Interviewer: A loop lysine, set between another lysine and a proline, marks this site on GTP-dependent dephospho-CoA kinase from Methanosarcinales.

The target sequence is: MRETQPVIAYRLPHNLRSELKKPLGKLYPQNTIREEIHRELIKPAEKIITVGDVITRNLLDTGVTINLAVIDGKTERTRSIPPIDFQEDHRVASVQNPPATITEELINALKNALLEKKPAVIVVDGEEDLAVLPAVLLSPATSIVMYGQPGIGGVLVRVDDALREKVKMLLERMQV

The starting minibinder is: QMSAAEVRQELRDFDKSMPAHKKFRQFVKDDGLLDDEDRQDFDDYEEIHRRAYARLEVELAEAEAAE

In silico complex, binder last:
């Protein structure tokens, strides 16, 4: 007997794929994030969010506190990615998120994690990359969302009202 | 301080990202999505890359001299 399918809130249509490949923020070469994040943090961030296993590990190496990491955990087995070094009482949530979708349980996990003061990790069964969109939408202004751009490095997104509005408009075009 | 072998490996890994970046920049340009702010961000990436690469080359020279 197979359990229930996740509830899909958004689905990526073909006509948006190229627009979403454009970075939502500033590109940084892979191995420069360590120095560049300290420059960016001269202006403090309300929350620091990572989406993706590689960017999460790279930022952990800087000693920066990550408020919320969204990962799929697949590289953990093959690359010995260290666990996120939050205190013993950090929160972990598991969600399903099939490719090219954003599920209700992912959105709810993001909402819950962003309300907490202690660090949180969301482990995604599926693909986590589209989580950047609700993470930007739900994060407080001045927050930083970081995600990986395969083969190139990372993208640093500083959340403001204009960006949240842009993401809201993109998500409206993805409504199921 | 990284060994010379570690710095050489870092340089090899780092050098791969520039071709990927240029291909991606061209992809965004071809789709008509490249505005002036995006151009500045892509230019900044290339400058950051050049600066970091130059630092690694200095580190390599220092590591080789210490061997």
């Amino acid at each position: 007997m197979r359990e229930t399918q996740p509830v899909i809130a958004y689905r990526l249509p073909h006509n948006l794929r190229s627009e979403l490949k454009k970075p939502l923020g500033k590109l940084y070469p892979q191995n420069t994030i360590r120095e560049e994040i300290h420059r960016e943090l001269i202006k403090p961030a309300e929350k620091i969010i990572t989406v993706g296993d590689v960017i999460t590990r790279n930022l952990l190496d800087t000693g920066v506190t990550i408020n919320l990491a969204v990962i799929d955990g697949k590289t953990e087995r093959t690359r010995s990615i260290p666990p996120i070094d939050f205190q013993e009482d950090h929160r972990v949530a598991s969600v399903q998120n099939p490719p090219a979708t954003i599920t209700e349980e992912l959105i709810n996990a993001l909402k819950n994690a962003l309300l907490e003061k202690k660090p949180a990790v969301i482990v995604v069964d599926g693909e986590e990359d589209l989580a950047v969109l609700p993470a930007v939408l739900l994060s407080p202004a001045t927050s930083i969302v970081m995600y990986g751009q395969p083969g190139i490095g990372g993208v640093l997104v500083r959340v403001d009202d204009a960006l949240r509005e842009k993401v809201k408009m993109l998500l409206e075009r993805m409504q199921v | 301080q990284m060994s010379a072998a570690e710095v050489r490996q870092e340089l090899r890994d780092f050098d791969k990202s520039m071709p990927a970046h240029k291909k991606f920049r061209q992809f965004v340009k071809d789709d008509g999505l490249l505005d002036d702010e995006d151009r500045q961000d892509f230019d900044d990436y290339e400058e950051i890359h050049r600066r970091a690469y130059a630092r690694l080359e200095v580190e390599l020279a220092e590591a080789e001299a210490a061997e």

How do they meet?

Designer: That lysine, target Lys22, meets the region around the loop joining the binder's two helices, while the helices cover target Pro23, Leu27, Pro29 and Ile152. All structures and effects here are computed, not measured. Each mutant is built on and compared with the reference, the best design so far.

Interviewer: What happens with p.Phe27Leu and p.Asp41Ala?

Designer: The pair is expected to reduce affinity greatly. In the reference, binder Phe27 rests against target Ser18 and Lys21, and binder Asp41 against target Lys26. The mutant cannot be placed reliably, so the cause stays unclear.

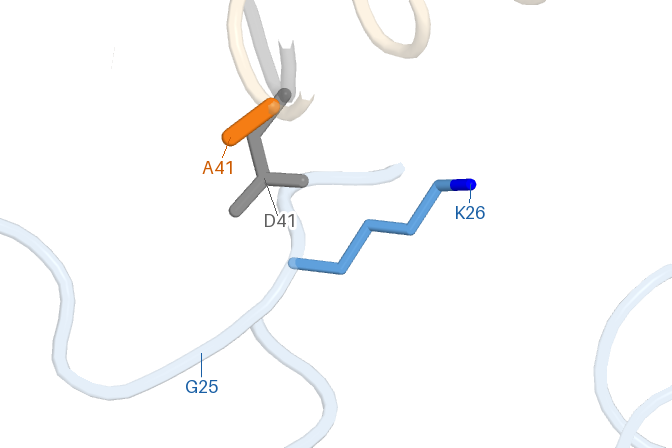
Binder p.Asp41Ala overlaid on the reference pose near target Gly25 and Lys26, with the old side chain gray, the new orange and target residues blue. Here and below, any dashes link polar atoms that lie close in one sampled model; only those that persist from model to model count as bonds in the text.

Interviewer: And p.Phe24Arg with p.Asp41Thr?

Designer: These are expected to enhance affinity, and both enter the reference. Binder Arg24 gives up the ring's packing against target Lys21, Pro23 and Leu27, keeps Ile152 and hydrogen-bonds to Gln149, though its charge sits near Lys21. Binder Thr41 touches target Pro23 instead of Lys26, and binder Asp31 gains a hydrogen bond to target Ser18. The new polar contacts may help, but neither substitution can be credited alone.

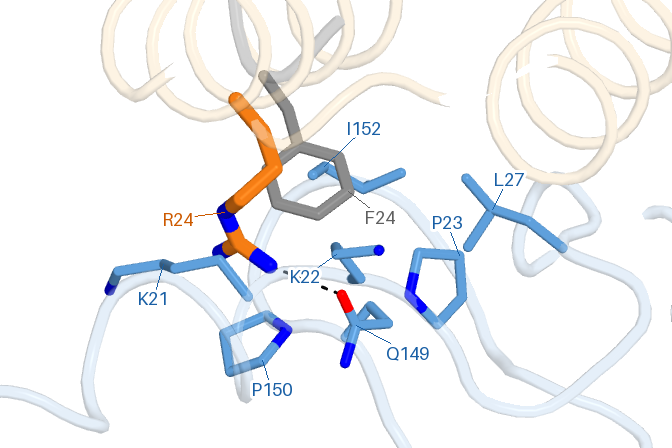
Binder p.Phe24Arg among target Lys21, Pro23, Leu27, Gln149 and Ile152.

Interviewer: What about p.Phe27Glu?

Designer: It is expected to enhance affinity and is carried forward. On the first helix, binder Glu27 replaces ring packing with a salt bridge to target Lys21. Binder Asp31 also pairs with that lysine, and binder Arg24's unfavorable approach to it disappears. Negative charge appears to suit this spot.

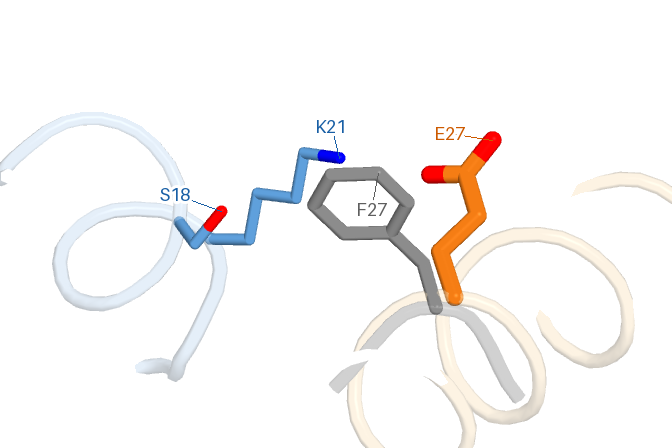
Binder p.Phe27Glu beside target Ser18 and Lys21.

Interviewer: How do p.Phe42Tyr and p.Tyr45His fare on the second helix?

Designer: Together they are expected to reduce affinity, so the reference stands. Binder Tyr42 still covers target Pro23 and Leu27. Binder His45 hydrogen-bonds to the backbone of target Leu27 rather than Ile152, and loses packing against Tyr28 and Ile152. The smaller ring may fill this patch less well, although the added hydroxyl at 42 could also cost something.

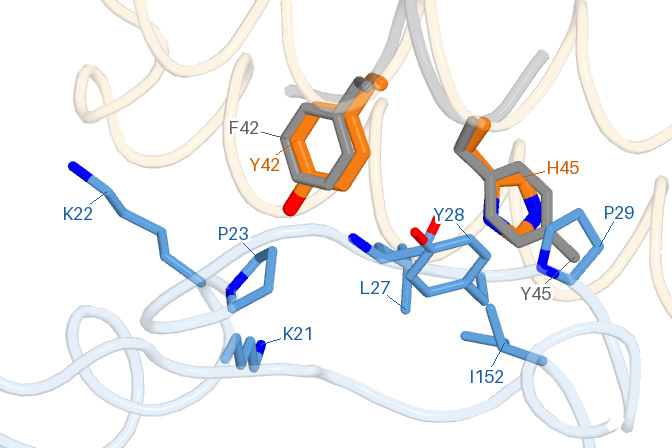
Binder p.Tyr45His and p.Phe42Tyr with target Pro23, Leu27, Tyr28, Pro29 and Ile152.

Interviewer: What of p.Phe14Met with p.Tyr45Phe?

Designer: Predicted affinity is about the same, and neither is kept. Binder Met14, on the first helix, retains target Asn31 but leaves Pro29. Binder Phe45 preserves the tyrosine's packing without its hydrogen bond, suggesting that the ring matters more than the hydroxyl, though the substitutions could offset each other.

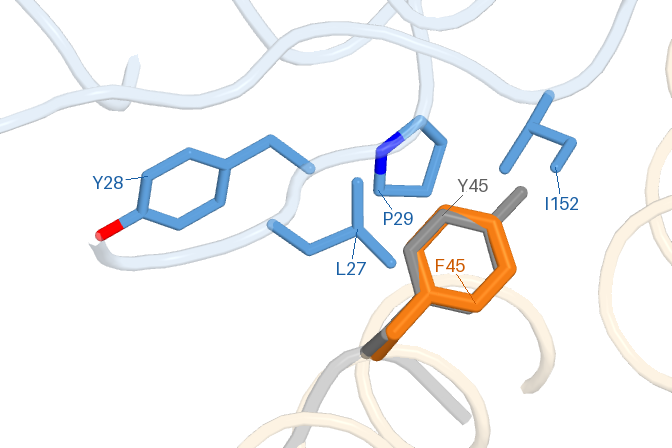
Binder p.Tyr45Phe against target Leu27, Tyr28, Pro29 and Ile152.

Interviewer: And p.Tyr45Met with p.Arg55Asn?

Designer: This combination is expected to reduce affinity and is dropped. Binder Met45 reaches target Leu27 and Pro29 but not Tyr28 or Ile152. Farther along that helix, binder Asn55 loses arginine's salt bridge to target Glu35. Either loss could be responsible.

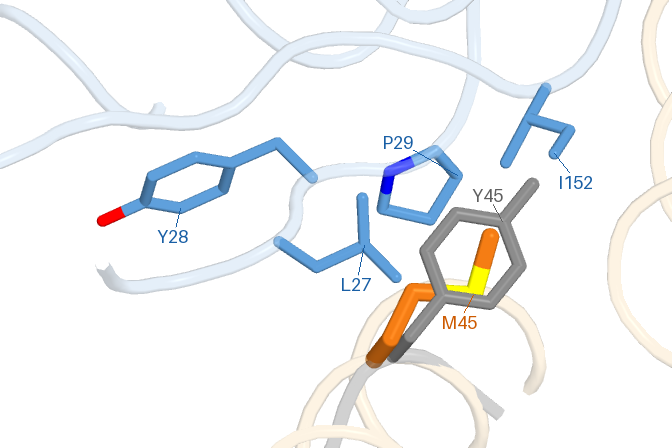
Binder p.Tyr45Met with target Leu27, Tyr28, Pro29 and Ile152.

Interviewer: What does p.Asp38Glu do?

Designer: It is expected to leave affinity essentially unchanged, so binder Asp38 stays. Early in the second helix, the longer glutamate still touches target Lys22 but forms no salt bridge, which suggests that this bridge is dispensable.

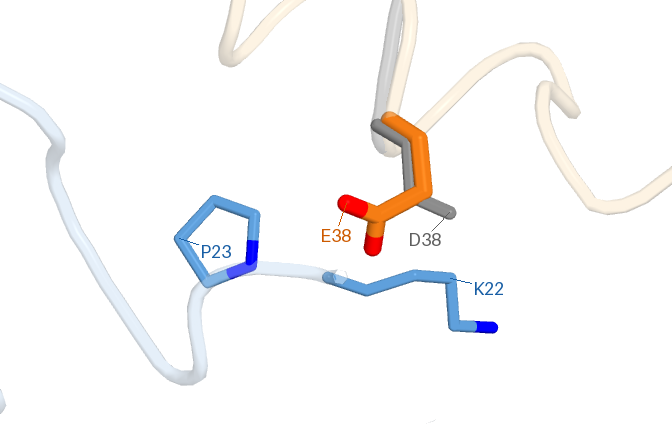
Binder p.Asp38Glu near target Lys22 and Pro23.

Interviewer: How about p.Asp31Lys with p.Phe42Pro?

Designer: A large reduction in affinity is expected, with no dependable model of the complex. Binder Lys31 would put positive charge where aspartate engages target Ser18 and Lys21. Binder Pro42 would remove the ring covering target Pro23 and Leu27 and could distort its helix. Both explanations are inferences, and neither substitution is kept.

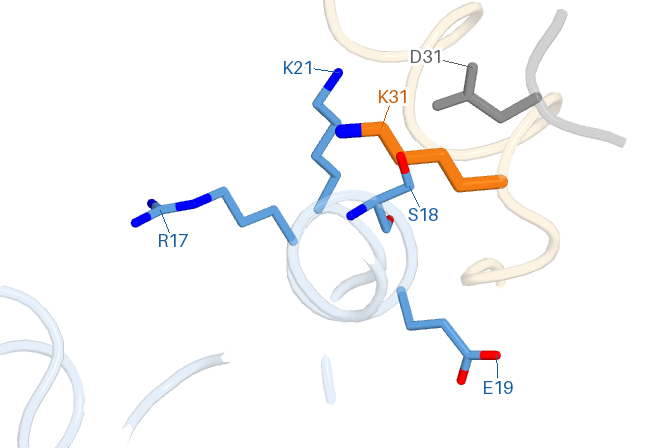
Binder p.Asp31Lys overlaid on the reference pose near target Arg17, Ser18, Glu19 and Lys21.

Interviewer: And p.Val28Lys with p.Leu33Ser?

Designer: They too are expected to reduce affinity sharply and are discarded. In the reference, binder Val28 lies against target Lys21 and Lys22, while Leu33 in the binder's loop touches target Ser18 and Glu19. No trustworthy pose emerges, but charge repulsion and lost nonpolar packing are plausible causes.

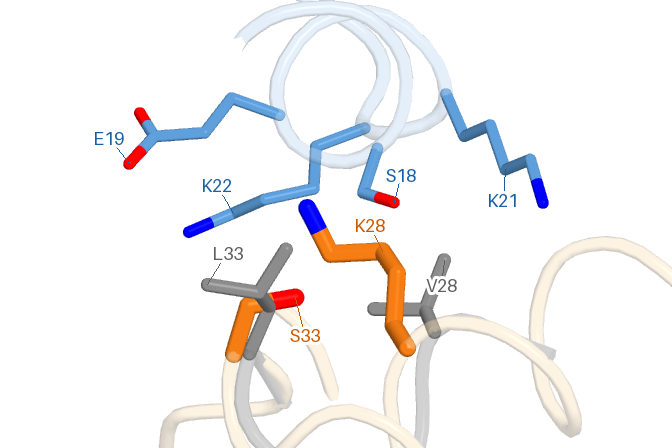
Binder p.Leu33Ser and p.Val28Lys overlaid on the reference pose near target Ser18, Glu19, Lys21 and Lys22.

Interviewer: What follows from p.Ala20Gly and p.Phe42Ala?

Designer: Expected affinity falls steeply, so the reference holds. Binder Ala20 only grazes target Gly151 and Ile152, whereas binder Phe42 sits on target Pro23 and Leu27. The mutant's placement is uncertain; removing the ring may leave a gap, and glycine may loosen the first helix.

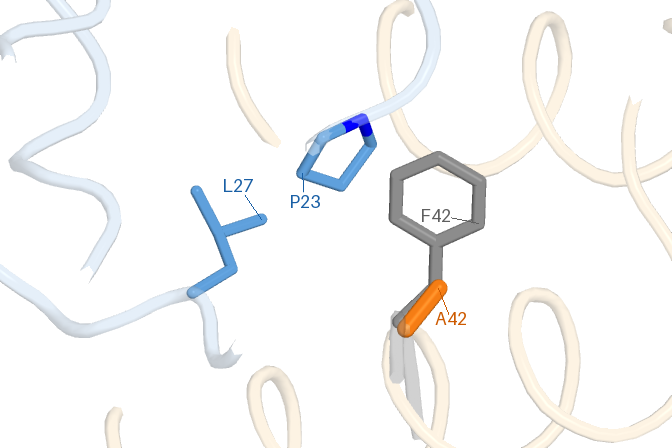
Binder p.Phe42Ala overlaid on the reference pose beside target Pro23 and Leu27.

Interviewer: What about p.Phe14Met with p.Leu56Phe?

Designer: This pairing is expected to enhance affinity and becomes the reference. Binder Met14 again keeps target Asn31 and leaves Pro29, while binder Phe56, on the second helix, settles against Asn31, which leucine hardly reaches. The larger side chain may supply useful packing, but its effect is not isolated.

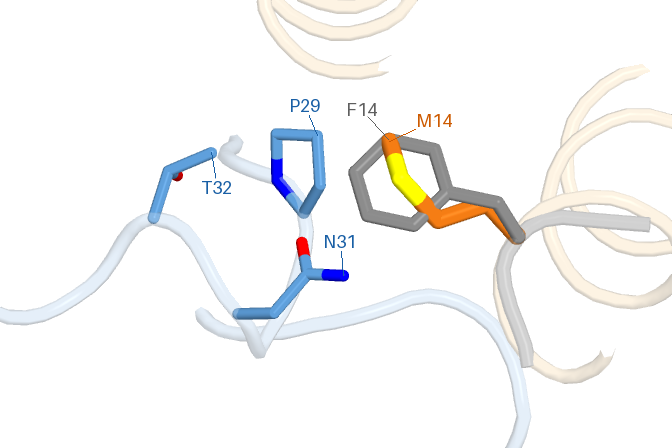
Binder p.Phe14Met near target Pro29, Asn31 and Thr32.

Interviewer: How does p.Arg24Tyr compare?

Designer: No real change in affinity is expected, and binder Arg24 remains. Arginine now lies against target Lys21 and Ile152. Tyrosine adds packing with target Pro23, Leu27 and Gln149, plus hydrogen bonds to Gln149 and the Lys21 backbone. The contacts do not explain why this brings no gain.

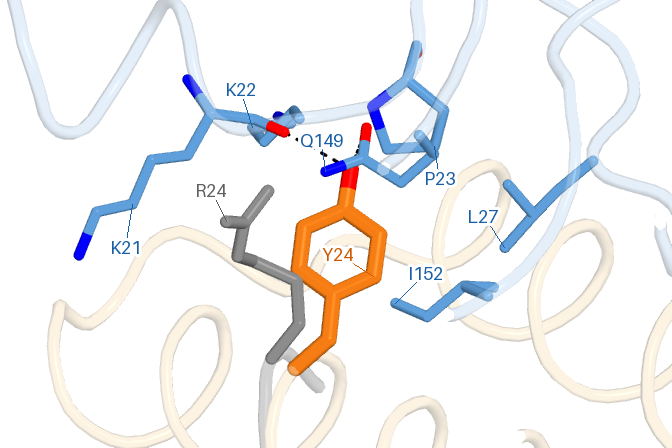
Binder p.Arg24Tyr among target Lys21, Pro23, Leu27, Gln149 and Ile152.

Interviewer: And p.Asp38Asn?

Designer: Affinity is expected to hold steady, and the reference stays. Neutral binder Asn38 loses the salt bridge and only brushes target Lys22, again suggesting that this charge pair contributes little.

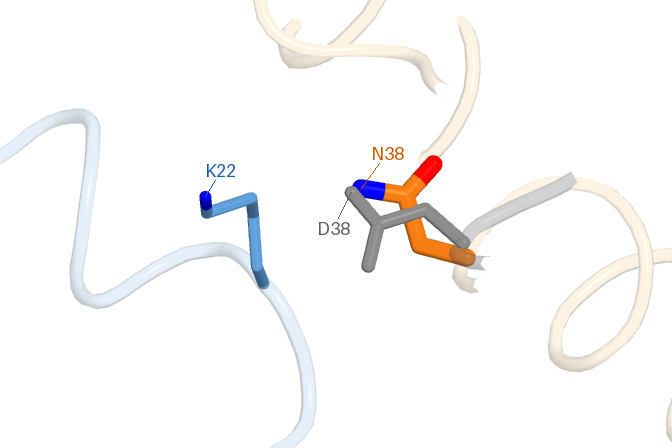
Binder p.Asp38Asn beside target Lys22.

Interviewer: What if p.Arg24Tyr comes with p.Val28Ile?

Designer: The prediction is for similar affinity, so neither is adopted. Binder Tyr24 makes the same broad contacts, and binder Ile28 touches target Lys21 and Lys22 as valine does. Binder Asp31 loses its salt bridge, yet the extra bulk seems tolerated.

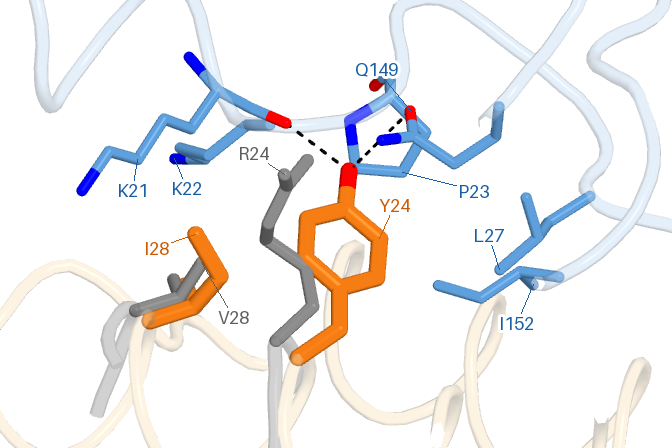
Binder p.Arg24Tyr and p.Val28Ile with target Lys21, Lys22, Pro23, Gln149 and Ile152.

Interviewer: What about p.Asp38Thr with p.Tyr45Phe?

Designer: They are expected to have little effect on affinity and are not retained. Binder Thr38 touches target Lys22 without a salt bridge, and binder Phe45 keeps the aromatic packing without bonding to the backbone of target Ile152. Both polar contacts look optional.

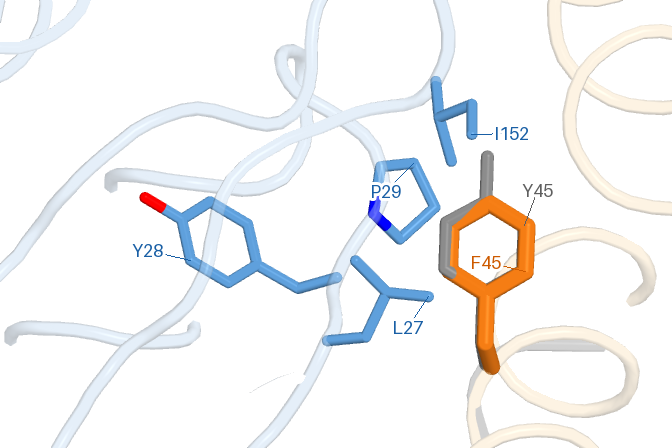
Binder p.Tyr45Phe beside target Leu27, Tyr28, Pro29 and Ile152.

Interviewer: And p.Ala20Leu with p.Glu27Gln?

Designer: Expected affinity stays level, leaving the reference in place. Binder Leu20 makes fuller contact with target Gly151 and Ile152, while binder Gln27 loses the salt bridge to target Lys21. A gain and a loss may cancel, or both may be small.

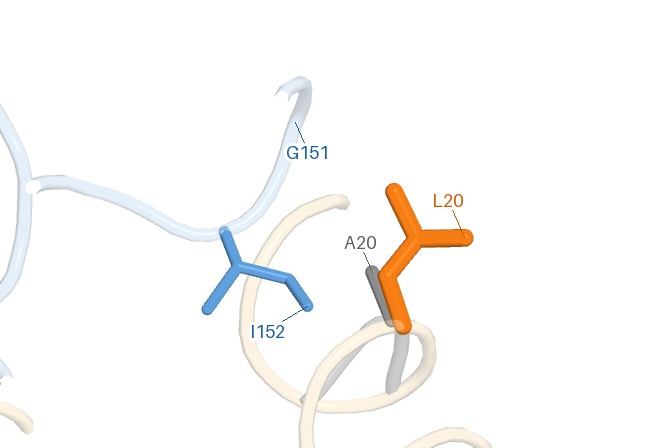
Binder p.Ala20Leu near target Gly151 and Ile152.

Interviewer: Which design ranks highest overall?

Designer: The one combining p.Phe14Met, p.Phe24Arg, p.Phe27Glu, p.Asp41Thr and p.Leu56Phe. Together these are expected to enhance affinity greatly over the start, and the interface is modelled with confidence.

Its sequence is: QMSAAEVRQELRDMDKSMPAHKKRRQEVKDDGLLDDEDRQTFDDYEEIHRRAYARFEVELAEAEAAE

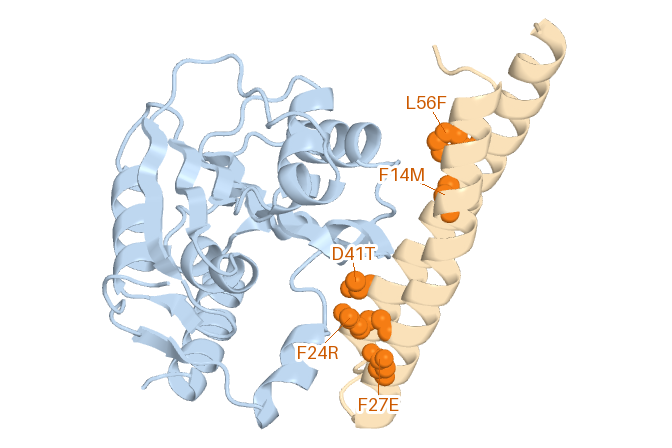
The whole final complex, with the target pale blue, the binder pale orange and side chains that differ from the start as orange spheres.

Interviewer: So what does this target want from a binder?

Designer: The predictions favor aromatic packing beside an acidic patch. Binder Phe42 and either tyrosine or phenylalanine at 45 cover target Pro23, Leu27, Tyr28, Pro29 and Ile152. Binder Glu27 and Asp31 pair with target Lys21, and Glu27 has the clearest individual support. Nonpolar side chains seem to suit binder positions 28 and 33. Binder Met14 with Phe56 is favored around target Asn31, as is binder Arg24 with Thr41 elsewhere on the site, although position 24 also accepts tyrosine and 38 takes several polar residues.

The predictions disfavor mutants that put lysine at binder 28 or 31, remove the ring at 42, or place histidine or methionine at 45. Each of those warnings comes from paired substitutions, so the individual costs remain uncertain.